The binder covers a surface of a bacterial DUF3168 domain-containing protein made up of strands, neighboring loops and part of a helix. Exposed leucine and methionine side chains lie there among polar and charged groups.

Target sequence: MNITKETMAQRQDYIKKMELKKQARLKAGLLSDKYPSVSGIVLQMTYYHNSENPLLMERTVNVFPSSYAYFLMECMIKTCEEGGFDLSRIIAKTIKQKKKVVRGEMACKGKIDNTARDHASIIYKINVKYGRRVK

Starting binder sequence: MTERELRDLMEEILSFFLELMEDDDREQTIRDARRNARLFERYIRRNVDPEDRAELLEEVRREERLVLEEAQ

Computed backbone of the complex, before any changes:
């Protein structure tokens, strides 16, 4: 079956994005390697639209020792460019401080139509479980 | 929010869950999709005129089914 030039370009762009994500995950490495004292992380996120529309979407991410230590959460808005919610710094700080639970909120870092406007945010709760201490 | 805007948002969220199914945590994505469907149903019951609800509620349930079927 032949596909239109635009459809093929859309599929090629999707494949490229997935490969970049895969490489970023591999580069981040495993949770067990980066944070040996951590036996698990649970990320609970409530997504909402910032434009007076409080419609919510909830998502949970479970990070096991064998999971990648990859904490860039994707934006759900299709027209958002270079978007997402990078929890890496907050997670690193939480573990350094040996905290079990932290909460916060974060706006999407991306742009719509080359404009950095408020289009999406998350309210997050991060639970960190610590394992057996290793000398 | 208009009905068209709501339908567009529902489609974006469906697409997002289908992309998440390509990650290894399929069981959690299924749980999230079910929870999300309940949130949309609640929103529709609160914010959409009664005569317009039935079609939108069925659309939410259809989209939930699509995510669940993709998990197979």
């Amino acid at each position: 079956m032949n596909i239109t030039k635009e459809t093929m370009a859309q599929r090629q762009d999707y494949i490229k994005k997935m490969e970049l994500k895969k490489q970023a995950r591999l580069k981040a490495g495993l949770l067990s390697d980066k944070y040996p004292s951590v036996s698990g992380i649970v990320l609970q996120m409530t997504y909402y639209h910032n434009s007076e529309n409080p419609l919510l979407m909830e998502r949970t991410v479970n990070v096991f020792p064998s999971s990648y230590a990859y904490f860039l959460m994707e934006c759900m808005i299709k027209t958002c460019e270079e978007g997402g919610f990078d929890l890496s710094r907050i997670i690193a700080k939480t573990i350094k401080q040996k905290k079990k639970v932290v909460r916060g909120e974060m706006a999407c870092k991306g742009k719509i139509d080359n404009t950095a406007r408020d289009h999406a945010s998350i309210i997050y709760k991060i639970n960190v479980k610590y394992g057996r201490r290793v000398k | 929010m208009t009905e068209r805007e709501l339908r567009d948002l529902m489609e974006e969220i469906l697409s997002f869950f289908l992309e998440l199914m390509e990650d290894d945590d399929r069981e959690q994505t299924i749980r999230d999709a079910r929870r999300n469907a309940r949130l949309f149903e609640r929103y529709i019951r609160r914010n959409v005129d009664p005569e317009d609800r039935a079609e939108l509620l069925e659309e939410v349930r259809r989209e939930e089914r699509l995510v669940l079927e993709e998990a197979q």

The binder has 72 residues and three helices. Helix 1 lies against target M57 and M76, while helix 2 follows the target from L55 to N62. All structures and binding effects described here are computational predictions, not experimental measurements. Each mutant is compared with the parent sequence, the best design at that point.

## M21P and E63L

The mutant carrying M21P and E63L ranks higher than the starting design and becomes the parent sequence. In the loop after helix 1, M21 has no stable target contact, whereas P21 rests against target R25. Position 63, in helix 3, stays off the interface. Binder Y43 and N47 gain hydrogen bonds to target N53, although M1, I13 and E19 lose some packing. Proline may stiffen the loop in a useful shape, but its effect cannot be separated from that of E63L.

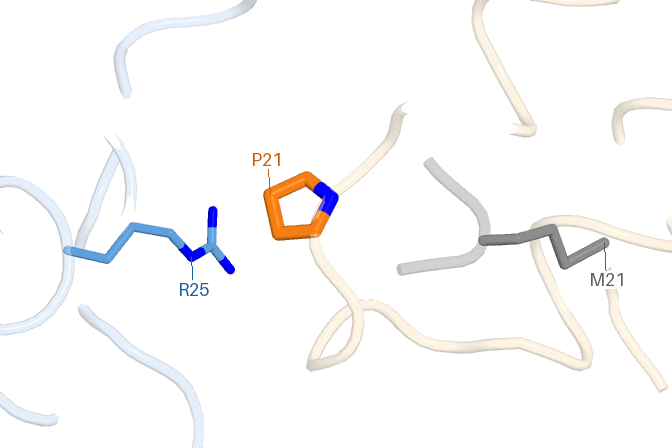
M21P beside target R25, with the old binder overlaid on the new pose, the old side chain in gray, the new one in orange and the target residue in blue. These views use one predicted model apiece and draw its polar contacts as dashes; the discussion ignores those that don't recur across predictions.

## L20D and D32L

Combining L20D with D32L is expected to reduce affinity greatly. In the parent sequence, loop residue L20 and helix 2 residue D32 both lie against target R59, and D32 hydrogen-bonds to the backbone of target T60. Leucine's side chain cannot make that bond, and aspartate offers less nonpolar surface at position 20. Either could matter, but the mutant cannot be placed reliably on the target.

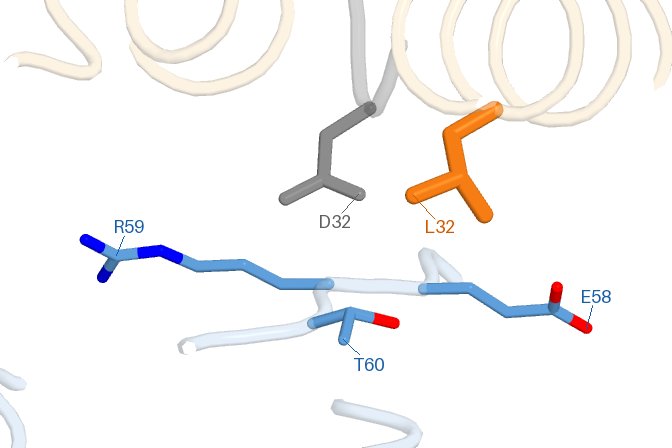
D32L with target E58, R59 and T60.

## F16I and D25G

With F16I and D25G, the design ranks far lower. F16, in helix 1, spans target M57, R59, E74 and M76, while the shorter isoleucine reaches only the methionines. Glycine removes the hydrogen bond from binder loop residue D25 to target N62, and binder L20 and P21 also lose packing. Both the missing ring and a looser loop may contribute.

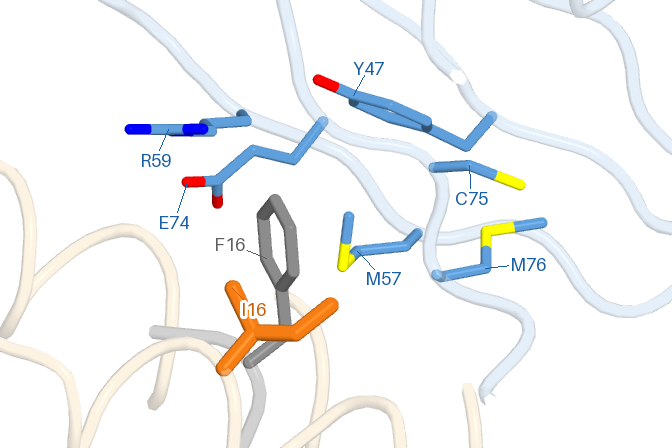
F16I among target Y47, M57, R59, E74 and M76.

## F40T and Y43L

The helix 2 replacements F40T and Y43L are expected to reduce affinity. Both original rings cover target L55, and Y43 also hydrogen-bonds to the backbone of target N53. T40 makes no lasting contact and L43 only grazes target L55, suggesting that these smaller side chains leave the hydrophobic leucine poorly covered.

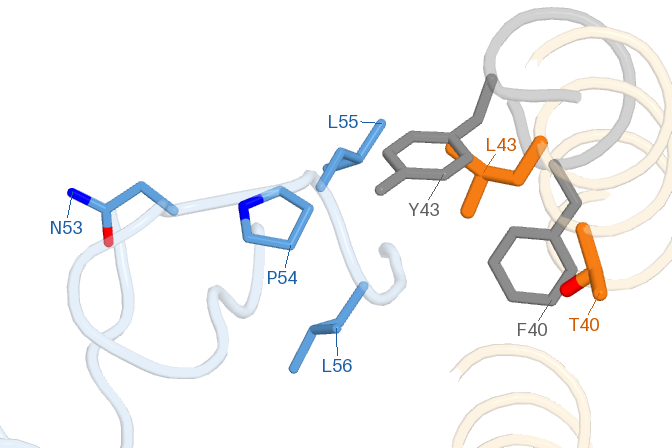
F40T and Y43L beside target N53, P54, L55 and L56.

## E12R and D32L

E12R together with D32L ranks far below the parent sequence. E12, in helix 1, touches target I77 and K78 and hydrogen-bonds to the latter's backbone. In a shifted pose, R12 instead meets target M76 and forms a salt bridge with target E74, but also approaches the positive charge of target K17. L32 retains packing without the bond to the target T60 backbone. Repulsion and lost hydrogen bonds plausibly outweigh the new salt bridge.

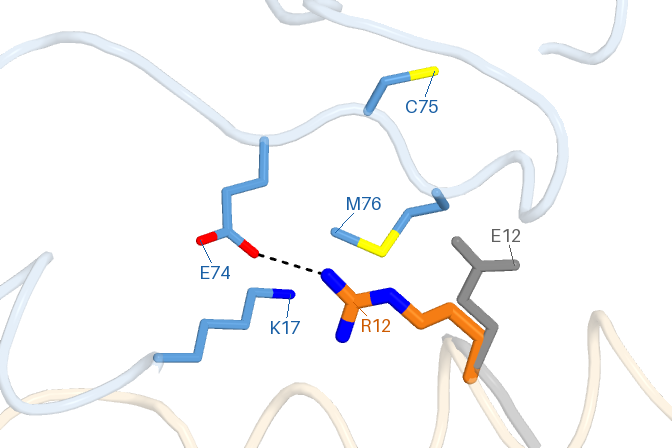
E12R near target K17, E74 and M76, with the old binder overlaid on the new pose.

## F16W and F40R

A lower rank follows from F16W and F40R. Tryptophan keeps the partners of F16, reaches target Y47 and hydrogen-bonds to the backbone of target E74. R40 still lies against target L55 and adds a bond to the target L56 backbone. Apart from a lost hydrogen bond between binder N47 and target N53, the contacts do little to explain the decline.

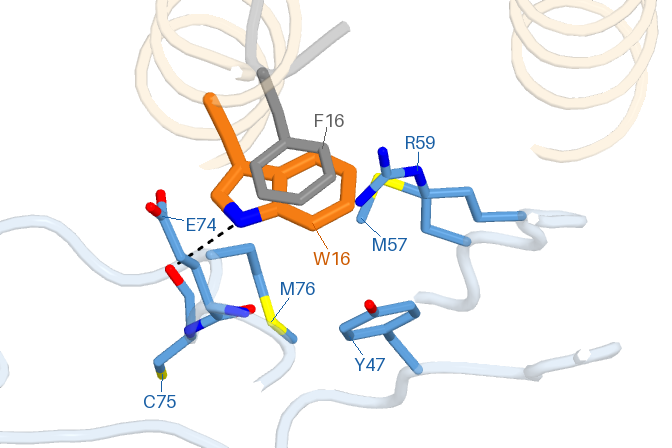
F16W among target Y47, M57, R59, E74 and M76.

## F17R, L39S and F40L

The combination of F17R, L39S and F40L is expected to reduce affinity sharply. The binder adopts a different pose, in which R17 loses the helix 1 contact with target M57 and L40 leaves target L55, only brushing M57. S39 adds a hydrogen bond to the backbone of target E58. Exchanging a ring for a charge beside methionine is a plausible cause, though no replacement is isolated.

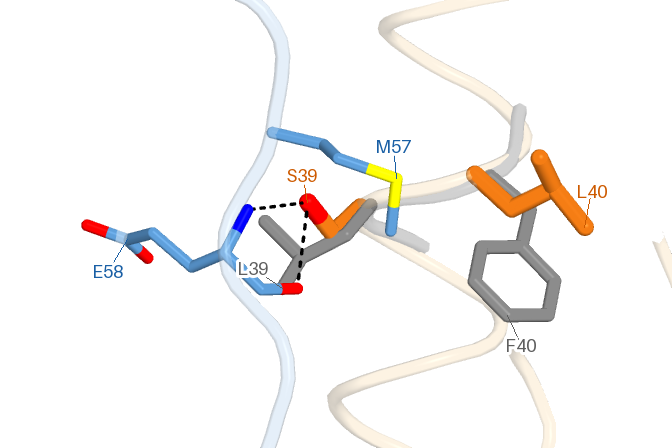
L39S and F40L near target M57 and E58, with the old binder overlaid on the new pose.

## F16L, L20A and Q28E

The mutant with F16L, L20A and Q28E ranks much lower. L16 retains only target M57, and A20 no longer reaches target R59. In helix 2, E28 stays against target T60 but lacks glutamine's hydrogen bond to target N62. Shortening both nonpolar side chains probably leaves the long stem of target R59 less covered.

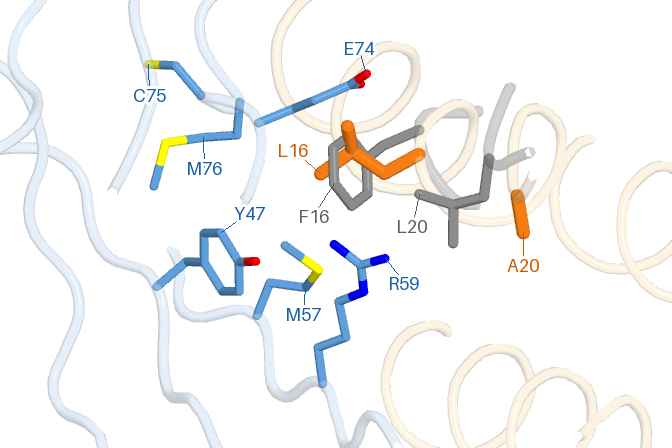
F16L and L20A with target M57, R59, E74 and M76.

## D23G and Y43F

D23G paired with Y43F is expected to reduce affinity. F43 preserves packing against target N53 and L55 but lacks the hydroxyl that bonds to the N53 backbone. D23 only skims target R25, yet in the mutant its loop neighbors L20 and P21 also lose contacts. Added flexibility from glycine may therefore matter alongside the lost bond.

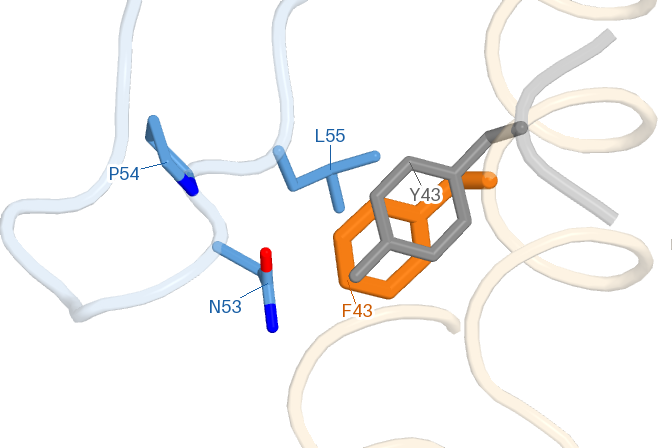
Y43F beside target N53, P54 and L55.

## E12D, D23V and D32S

Introducing E12D, D23V and D32S gives a far lower rank. No reliable binding arrangement emerges, so the new contacts are unknown. In the parent sequence, D23 lightly touches target R25, while E12 and D32 bond to the target backbone at K78 and T60, respectively. Their shorter replacements remain polar but may not reach those partners.

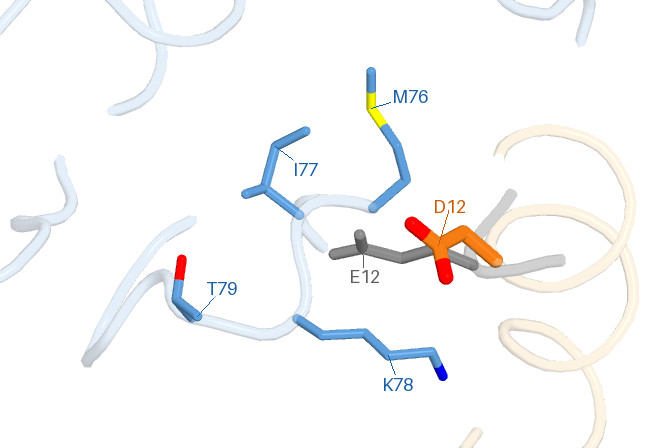
E12D with target M76, I77, K78 and T79.

## E11R, F40L and V67A

Together, E11R, F40L and V67A are expected to enhance affinity, and all three enter the parent sequence. L40 covers target L55 as phenylalanine does, so this contact needs no aromatic ring. Positions 11 in helix 1 and 67 in helix 3 have no persistent target contact before or after. The contacts do not explain the gain, but the result suggests that F40L alone does not account for the earlier drop with F17R and L39S.

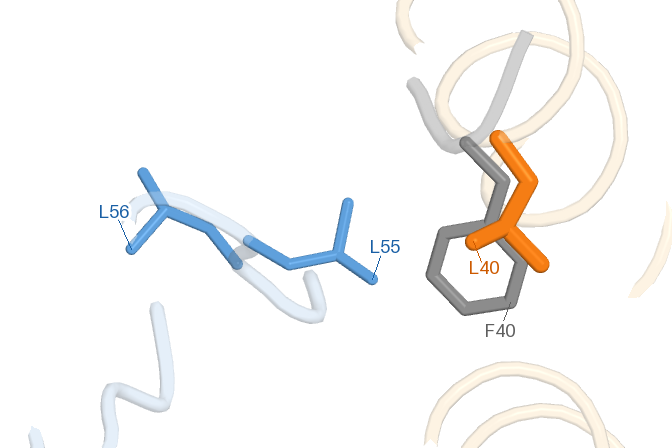
F40L beside target L55 and L56.

## L9F, F16L and Q28E

The L9F, F16L and Q28E mutant ranks far below the new parent sequence. F9, in helix 1, keeps leucine's contacts with target H49 and L55, and E28 here preserves the bond to target N62. L16, however, retains only target M76, and binder E19 loses its salt bridge to target K78. The missing ring at position 16 is the likeliest explanation, consistent with the other mutants that remove it.

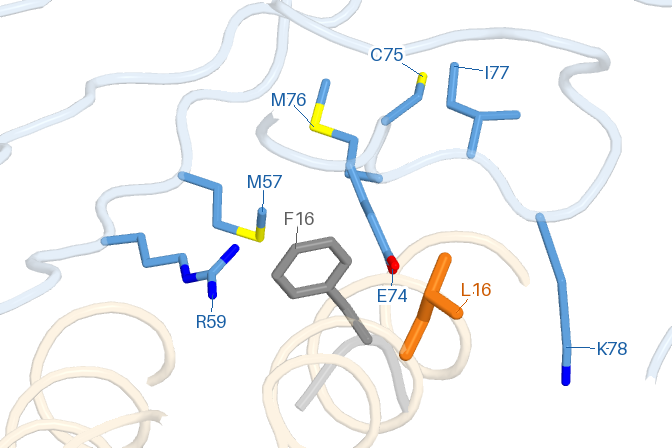
F16L among target M57, R59, E74, M76 and K78.

## E19Y and Y43F

E19Y with Y43F leaves the rank about unchanged, and neither is kept. Position 19, in helix 1, trades its salt bridge with target K78 for packing against target Y14. In this parent sequence, Y43 simply rests on target L55, which phenylalanine also does. The hydroxyl thus appears dispensable here, although opposing effects could cancel.

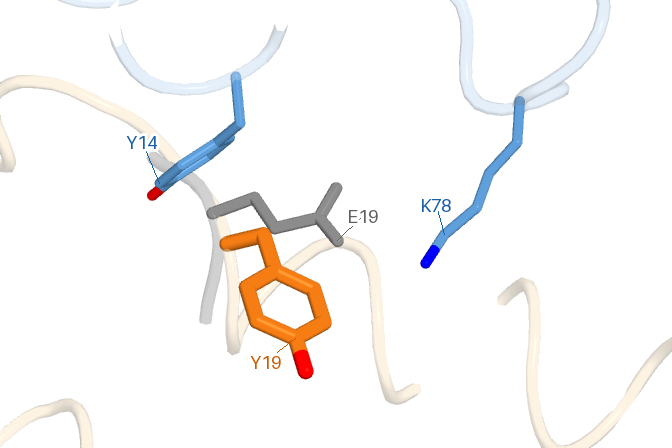
E19Y with target Y14 and K78.

## L18A and A33I

The mutant bearing L18A and A33I ranks higher and becomes the parent sequence. Neither position 18 in helix 1 nor position 33 in helix 2 makes a lasting target contact in either design, so direct contacts do not explain the gain. Redistributing nonpolar bulk may improve how the binder's own helices fit together.

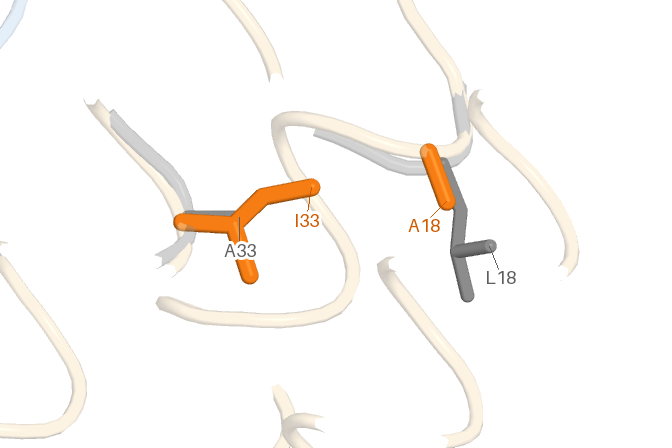
L18A and A33I in the binder, with no target residue near enough to be drawn.

## E12V and N36R

A large reduction in affinity is expected from E12V and N36R. In the parent sequence, E12 hydrogen-bonds to target H49 and touches target M76. N36, in helix 2, lies against target M57 and E58 and bonds to the latter's backbone. Valine has no polar side chain, and arginine may be too long for asparagine's site. These explanations are tentative because the mutant's position on the target is unresolved.

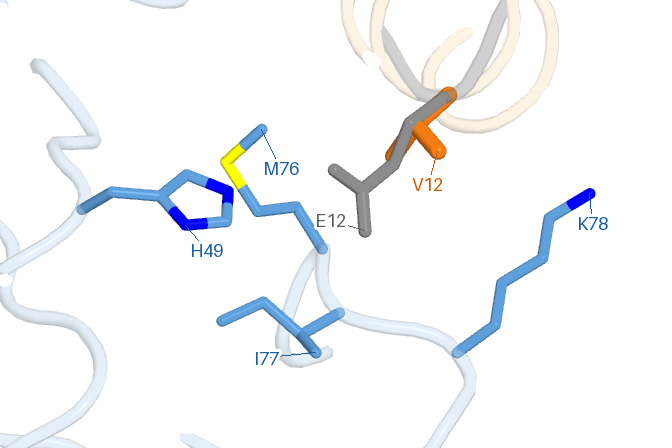
E12V near target H49, M76, I77 and K78, with the mutant overlaid on the earlier design's pose.

## E19D, Q28Y and D32M

With E19D, Q28Y and D32M, the binder ranks much lower. D19 maintains the salt bridge to target K78. Y28 and M32 still touch the target strand but lose the hydrogen bonds to its N62 and its T60 backbone, respectively. Binder D23 also loses a salt bridge to target R25. Packing alone seems a poor substitute for polar contacts along this strand.

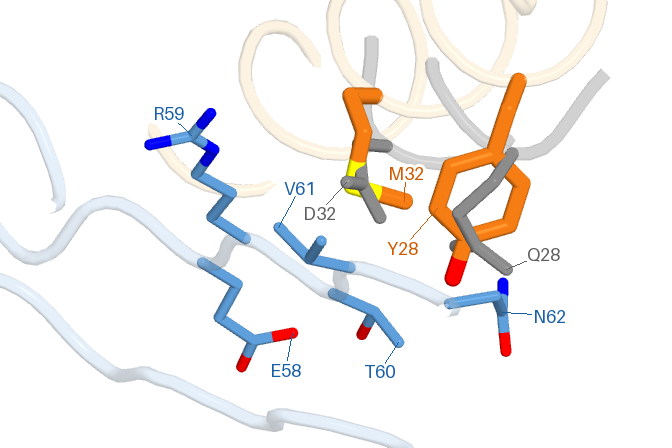
Q28Y and D32M along the target strand from E58 to N62.

## F17L and N36F

F17L plus N36F is expected to reduce affinity substantially. Both new side chains touch target M57, but L17 loses target R59, and F36 loses both packing and the backbone hydrogen bond at target E58. Binder F16 also parts from target R59 while gaining target Y47 and C75. As with N36R, a bulky residue may fit poorly against the strand, although F17L could share responsibility.

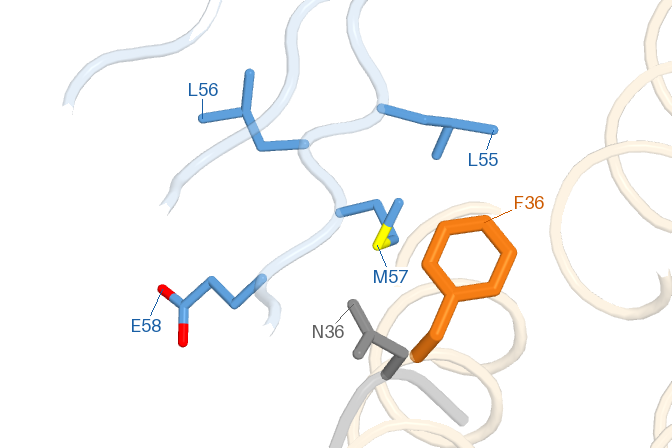
N36F beside target L55, L56, M57 and E58.

## L9M and E19D

Predicted affinity is essentially unchanged by L9M and E19D, so the parent sequence stays. M9 keeps leucine's contacts with target H49 and L55 and also reaches target N53, while D19 preserves the salt bridge to target K78. Both replacements conserve the original chemistry, which probably explains their tolerance.

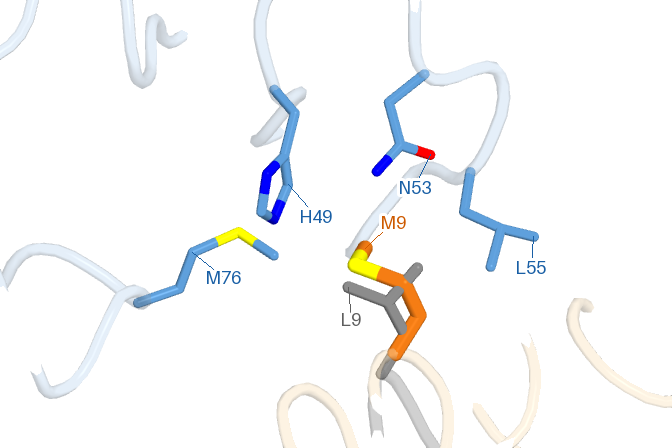
L9M with target H49, N53, L55 and M76.

## Final design and target preferences

The best design carries E11R, L18A, M21P, A33I, F40L, E63L and V67A. It ranks far higher than the start, and its interface is predicted with confidence.

Final binder sequence: MTERELRDLMREILSFFAELPEDDDREQTIRDIRRNARLLERYIRRNVDPEDRAELLEEVRRLERLALEEAQ

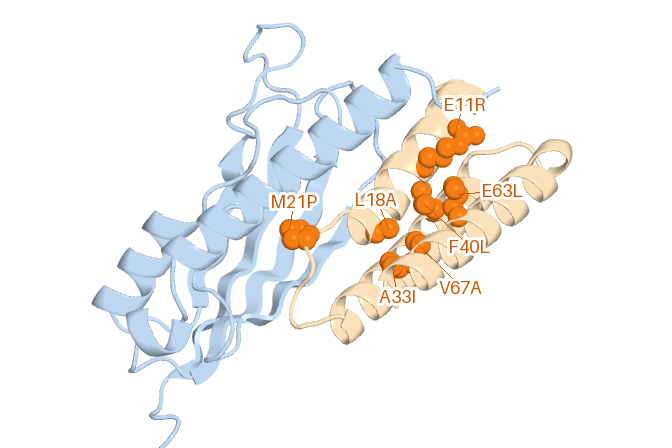
The whole final complex, with the target in pale blue, the binder in pale orange and side chains that differ from the start as orange spheres.

The predictions favor a hydrophobic center, with binder F16 spanning target M57, R59, E74 and M76, supported by binder I13, F17 and L20. They also favor covering target L55 with sizable nonpolar groups: leucine or methionine at binder position 9, leucine or phenylalanine at 40, and an aromatic ring at 43.

Around this center, the preferred side chains are polar and of suitable length for hydrogen bonding. Binder D32 and N36 engage the target backbone at T60 and E58, binder D25 and Q28 engage target N62, and binder E12 engages target H49. Position 19 appears more permissive, and positions outside the interface are worth varying, since most retained replacements lie there.

Because replacements come in groups, preferences at single positions remain inferences. The predictions argue against shrinking binder F16 or L20, removing the ring of F17, placing glycine in the loop after helix 1, putting a polar or charged residue at 40, and exchanging the hydrogen bonds of E12, Q28, D32 or N36 for bulk or nonpolar packing.